A phenylalanine stands out among the leucines and isoleucines on one face of the THD domain of human tumor necrosis factor ligand superfamily member 4. This surface was the target for a 69-residue minibinder with two helices. Every structure and binding outcome described here was computed rather than measured.

Target sequence: QVSHRYPRIQSIKVQFTEYKKEKGFILTSQKEDEIMKVQNNSVIINCDGFYLISLKGYFSQEVNISLHYQKDEEPLFQLKKVRSVNSLMVASLTYKDKVYLNVTTDNTSLDDFHVNGGELILI

Starting binder and first parent sequence: DEIEELEEELQKVKQSMRKMMDEYMEYKEEEEEEDVDEEVEEKFRKLMKKLSKKYLKLAKKLAKAKKNQ

Predicted structure:
Amino acid sequence: QVSHRYPRIQSIKVQFTEYKKEKGFILTSQKEDEIMKVQNNSVIINCDGFYLISLKGYFSQEVNISLHYQKDEEPLFQLKKVRSVNSLMVASLTYKDKVYLNVTTDNTSLDDFHVNGGELILI
Amino acid sequence: DEIEELEEELQKVKQSMRKMMDEYMEYKEEEEEEDVDEEVEEKFRKLMKKLSKKYLKLAKKLAKAKKNQ
């Protein structure tokens, strides 16, 4: 459910393109709203509710990708051995949840490892 | 086959949700917060609520159908 507390629907569009060893794909947002912000490479959730979540990207090699909201919980989403992702879901998130990507590859070479069109949207 | 039909319906809902999410994000980027059109926002709120309910209902039906298989 979308909150009626705010005059505008709260949303965030997060982009990721660059992979850094030890950190993974770096999340950036041009514009944040009142309840969602990018901090420490995660989207911080500051309002309980149902969120529409869209994840897209085209990777330079096969990856295992998952979207998490708490470290020790099952991921919201997981795919293995894919070259691209274009997934959409509805999830219940709560105050202080941290949404982040985990992307791994079975290939030991990370030369020119990147993503085209990497995008995470939460509404 | 019930599972195939439910999966097809769910995929159609996801496509509609994708289109709606993309349209809202484009609209939001073009307007300042102080110039918010409440009729447009309410239209999106209603559509988001409608599609989310449909998504959740189909997901539950699909999970039940797979359990009974």
């Amino acid at each position: 459910q979308v909150s009626h507390r705010y005059p505008r629907i709260q949303s965030i569009k997060v982009q990721f393109t660059e992979y850094k060893k030890e950190k993974g794909f770096i999340l950036t947002s041009q514009k944040e709203d009142e309840i969602m912000k990018v901090q420490n490479n995660s989207v911080i959730i500051n309002c309980d509710g149902f969120y529409l979540i869209s994840l897209k990207g085209y990777f330079s090699q096969e990856v295992n990708i998952s979207l998490h909201y708490q470290k020790d919980e099952e991921p919201l989403f997981q795919l293995k051995k894919v070259r691209s992702v274009n997934s959409l879901m509805v999830a219940s998130l709560t105050y202080k949840d941290k949404v982040y990507l985990n992307v791994t590859t079975d290939n030991t070479s990370l030369d020119d490892f990147h993503v085209n069109g990497g995008e995470l949207i939460l509404i | 086959d019930e599972i195939e039909e439910l999966e097809e319906e769910l995929q159609k809902v996801k496509q509609s949700m994708r289109k709606m999410m993309d349209e809202y994000m484009e609209y939001k980027e073009e307007e300042e917060e102080e110039d918010v059109d409440e009729e447009v926002e309410e239209k999106f709120r209603k559509l988001m609520k409608k599609l989310s309910k449909k998504y959740l209902k189909l997901a539950k039906k699909l999970a039940k159908a797979k359990k009974n298989q």

Step 1 made the replacements K14E+R18Q+V36L+E39D. The binder's R18 had hydrogen-bonded to target S54, N86 and S87 beside the like-charged K56, and V36 had rested on target R8. The set was predicted to be tolerated, and the parent sequence stayed. Q18 kept the bond to S54, while binder D22 gained a salt bridge to K56, perhaps offsetting the lost bonds.

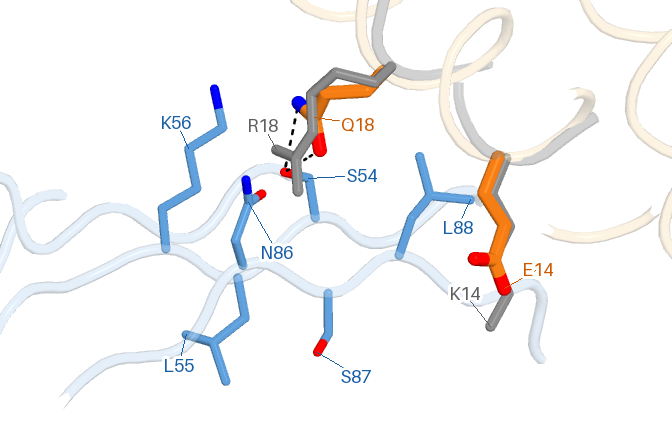
R18Q and K14E near target S54, K56 and L88, with old side chains gray, new ones orange and target residues blue. In every panel, a dashed line is a polar contact in that particular model; the text goes by what most predictions agree on, which may be fewer bonds.

Step 2, E4K+E23D+E31S, replaced three glutamates, of which only E31 even grazed the target. Predicted binding was essentially unchanged. None of the new residues made a lasting contact, which probably explains why.

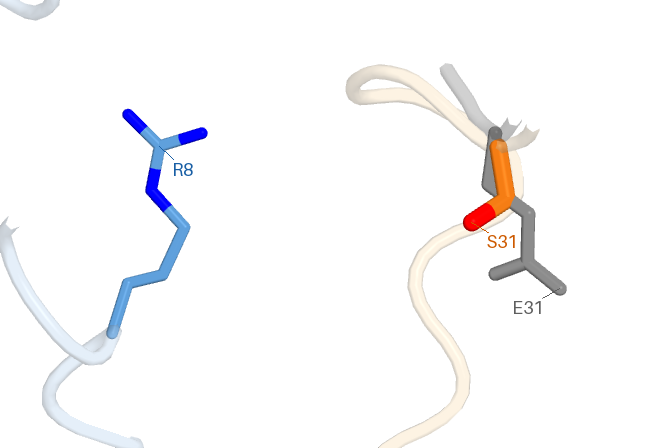
E31S beside target R8.

Step 3 tried Y24L+E41V+M48S. Y24 and E41 had hydrogen-bonded to the backbone of target I9, E41 had paired with target R8, and M48 had covered target V2, I9, L52 and I123. The combination was predicted to be severely damaging. Those polar links vanished, and S48 hardly reached L52. Uncovering hydrophobic surface may have been costly, though no replacement was tested alone.

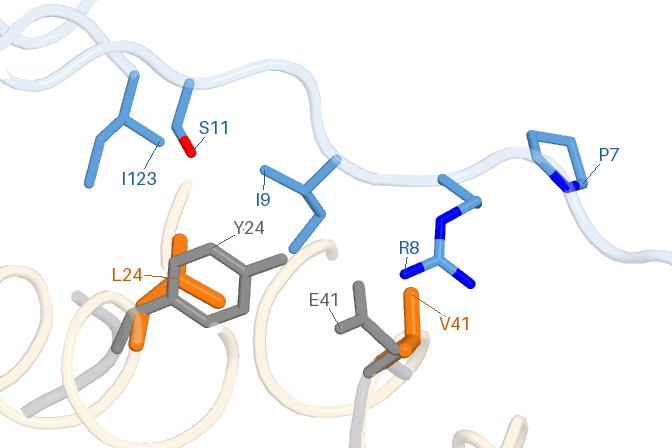
Y24L and E41V near target R8, I9 and I123.

Step 4 introduced R18G+M21L+Y27D+F44T. Besides R18 with its hydrogen bonds, this altered M21, which had nestled among target L52, I53, S54, L88, I121 and I123. The prediction showed little change in binding. G18 only brushed L88, and L21 retained just I121 and I123. New contacts, including binder T44 against target I9, may have compensated.

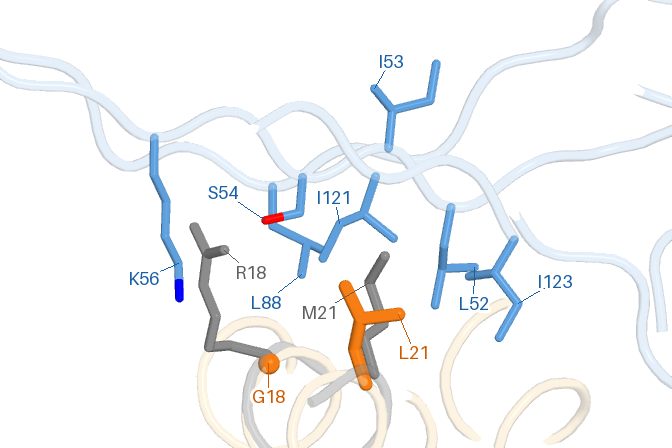
M21L and R18G facing target S54, L88, I121 and I123.

In step 5, K14L+M25S+E41W+F44W, the main contacts at stake were those of M25 with target S11, K13, I121 and I123, and of E41 with target R8 and I9. Binding was predicted to weaken greatly, and the binder could no longer be placed reliably. Losing the methionine or crowding in tryptophans could each have contributed.

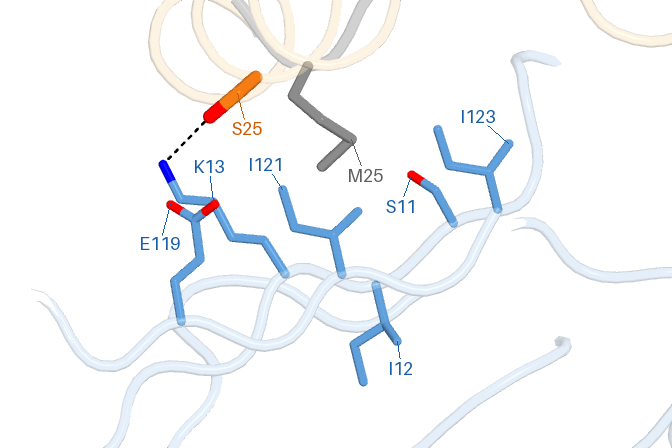
M25S near target S11, K13, I121 and I123.

Step 6 was R18Q+E29D. R18 had sat close to target K56, and E29 had formed a salt bridge with target K13. Predicted to strengthen binding slightly, the pair entered the parent sequence. Q18 bonded to target S54, D29 made a backbone hydrogen bond with target K31, and binder D22 paired with K56. Relief of charge repulsion is plausible, although removing R18 had brought no net gain in steps 1 and 4.

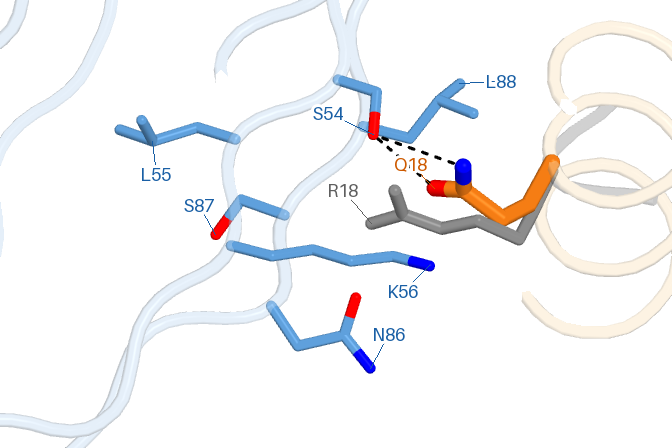
R18Q beside target S54, K56 and L88.

Step 7 combined M21F+Y24F+M25D+E41W. Both methionines had lain against target I121 and I123, while Y24 and E41 had held the backbone of target I9. The set was predicted to be highly damaging, and no dependable binding arrangement emerged. A charged aspartate facing isoleucines, or rings too bulky to fit, might have been responsible.

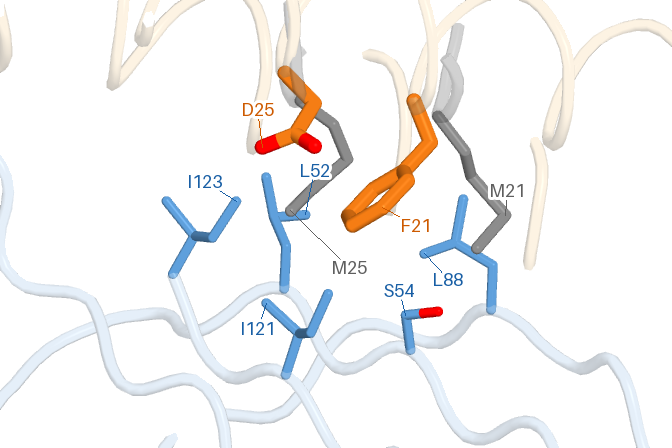
M21F and M25D near target L52, I121 and I123, with the old binder laid onto the new pose.

Step 8 made K14W+M17L+Y27W+S52Y. M17 had leaned on target L52 and L88, and the other three had only skimmed the surface. A large loss of binding was predicted. The binder's placement was uncertain, so crowding by the new aromatic rings is only a guess.

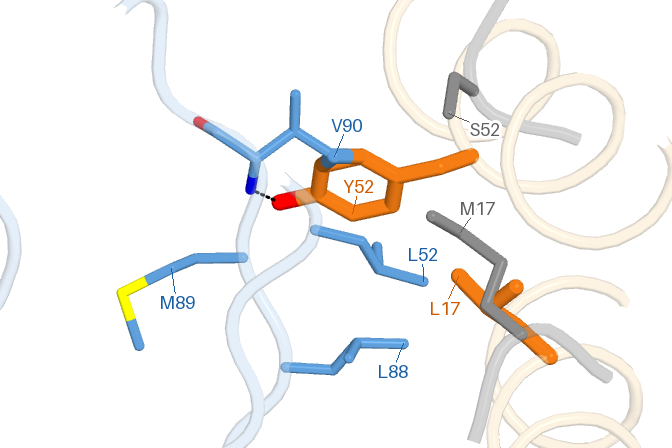
S52Y and M17L near target L52, L88, M89 and V90.

Step 9 tested E9Q+K28L+E41L+S52V. K28 had hydrogen-bonded to target S11 and paired with target D33, as E41 had with target R8. These replacements were predicted to weaken binding. The leucines could not make those polar links, and V52's new packing against target L52 apparently did not make up the difference.

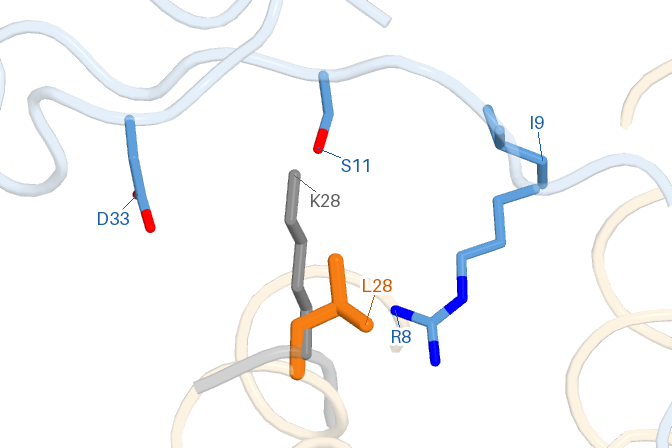
K28L beside target R8, S11 and D33.

Step 10 brought V36A+E41L+M48K. V36 and E41 had touched target R8, and M48 had lain over target I9, L52 and I123. This set was predicted to be advantageous and was carried forward. A36 lost contact, L41 stayed against R8, and K48 hydrogen-bonded to the backbone of target F50 while still touching L52 and I123. Unlike the earlier serine, lysine may have been long enough to preserve packing while adding a polar anchor.

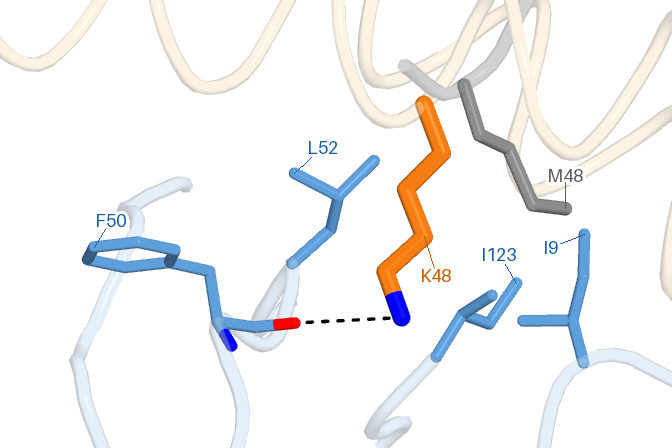
M48K among target I9, F50, L52 and I123.

Step 11 applied M17A+K28L+K66R. M17 had touched target L88, M89 and V90, and K28 had bonded to target S11. The changes were predicted to be tolerated, without gain. L28 lost those bonds, but A17 fitted against target L52 and L88, and binder Q18 regained a bond to target S54 lost in step 10, possibly an even trade.

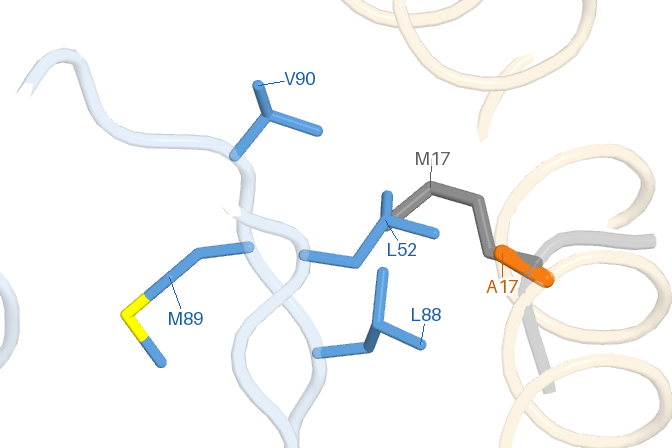
M17A facing target L52, L88, M89 and V90.

Step 12, A36I+L41E, replaced an alanine with no lasting contact and a leucine resting on target R8. Predicted binding held level, so the parent sequence stayed. I36 reached R8, and E41 recovered its salt bridge and hydrogen bond. Since roughly undoing these two parts of step 10 mattered little, M48K was the likeliest source of that gain.

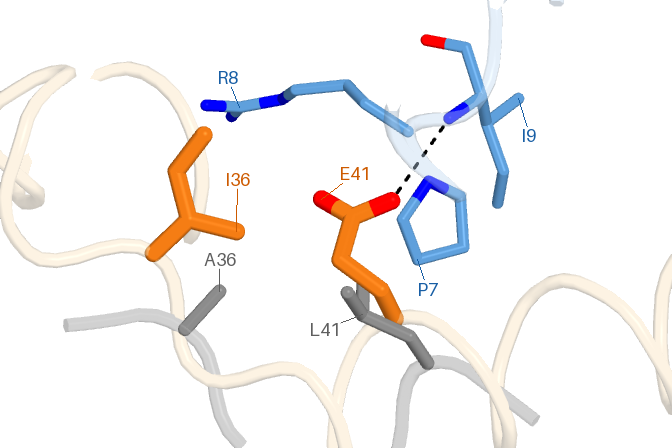
L41E and A36I beside target P7, R8 and I9.

Step 13 used M17A+K28L+E31S. M17 had lain along target L88 to V90, K28 had held target S11, and E31 had no stable partner. The predicted effect on binding was neutral. The exchange resembled step 11, with binder Q18 and M21 gaining contacts that perhaps balanced the lost S11 bonds.

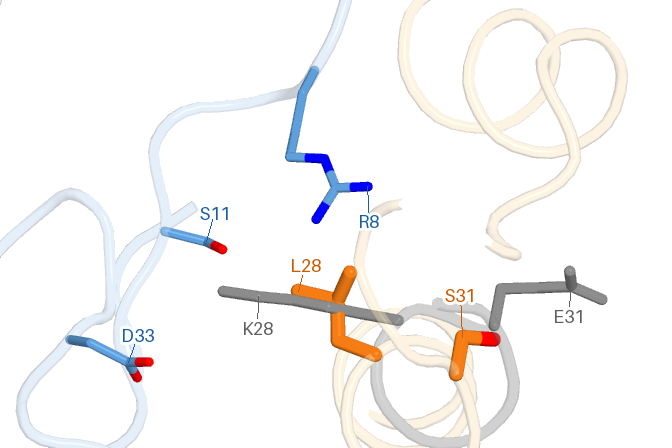
K28L and E31S near target R8, S11 and D33.

Step 14 tried E9Q+A36I+S52V. Of the old residues, only S52 had met the target, lightly, at F50, L52 and V90. The trio was predicted to be slightly damaging. V52 settled against F50, while binder K14 lost its contact with target L88 and binder D29 its salt bridge to target K31. The contacts offered no clear single cause.

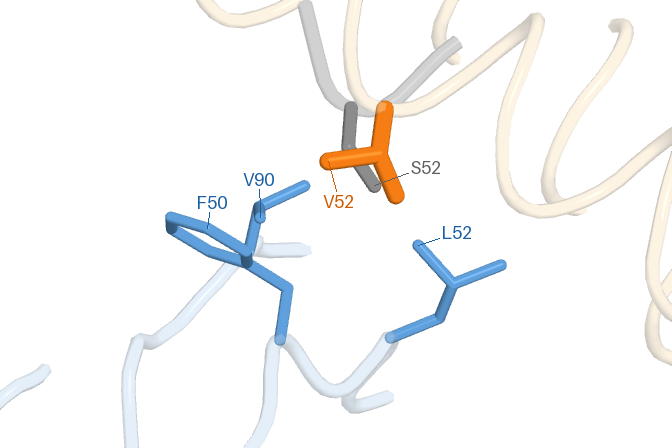
S52V facing target F50, L52 and V90.

Step 15 joined M17A+E31S+S52V+Q69S. M17 had covered target L88, M89 and V90, S52 had brushed target F50, L52 and V90, and the others had no lasting contacts. Binding was predicted to strengthen slightly, and all four were kept. A17 met target L52 and L88, V52 met target F50 and L52, and binder Q18 regained target S54. Alanine may have made room for valine, which had appeared in losing sets alongside M17, but that pairing was not isolated.

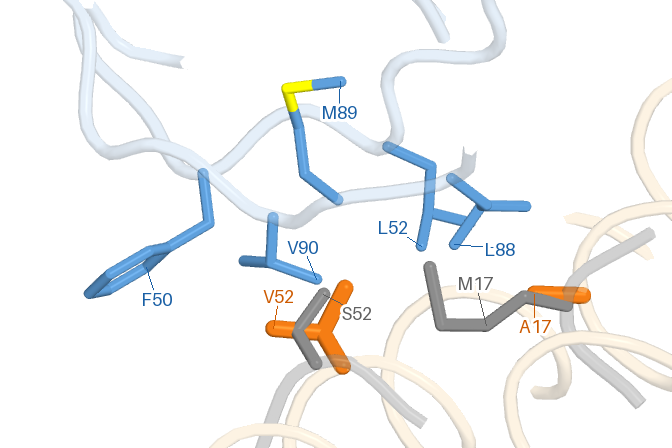
M17A and S52V near target F50, L52 and L88.

The best design thus carried M17A+R18Q+E29D+E31S+V36A+E41L+M48K+S52V+Q69S. It had a confidently modelled interface and was predicted to bind far better than the starting binder.

Final sequence: DEIEELEEELQKVKQSAQKMMDEYMEYKDESEEEDADEEVLEKFRKLKKKLVKKYLKLAKKLAKAKKNS

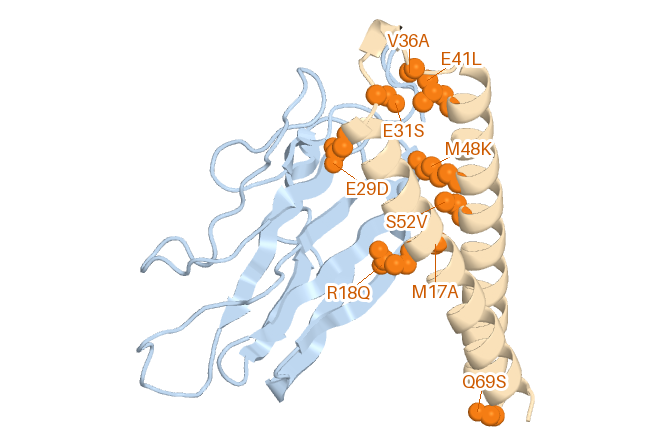
The final complex, with the target pale blue, the binder pale orange and side chains that differ from the start as orange spheres.

Against this target, the predictions favor a hydrophobic core with polar anchors around it. Binder M21, Y24 and M25 covered the patch around target I121 and I123, while V52, Y55 and L56 covered target F50, L52, M89 and V90. Leucine was tolerated at binder position 21. The favored binder also had a small residue at 17 alongside valine at 52, a neutral hydrogen-bonding side chain at 18 near target K56, and a lysine at 48 reaching the backbone of target F50. Binder K28 and E41 made polar links but could be replaced in some settings. The predictions argue against sets that put short polar residues at binder positions 25 or 48, or that add several bulky aromatics at once, though these were only ever tested in combination.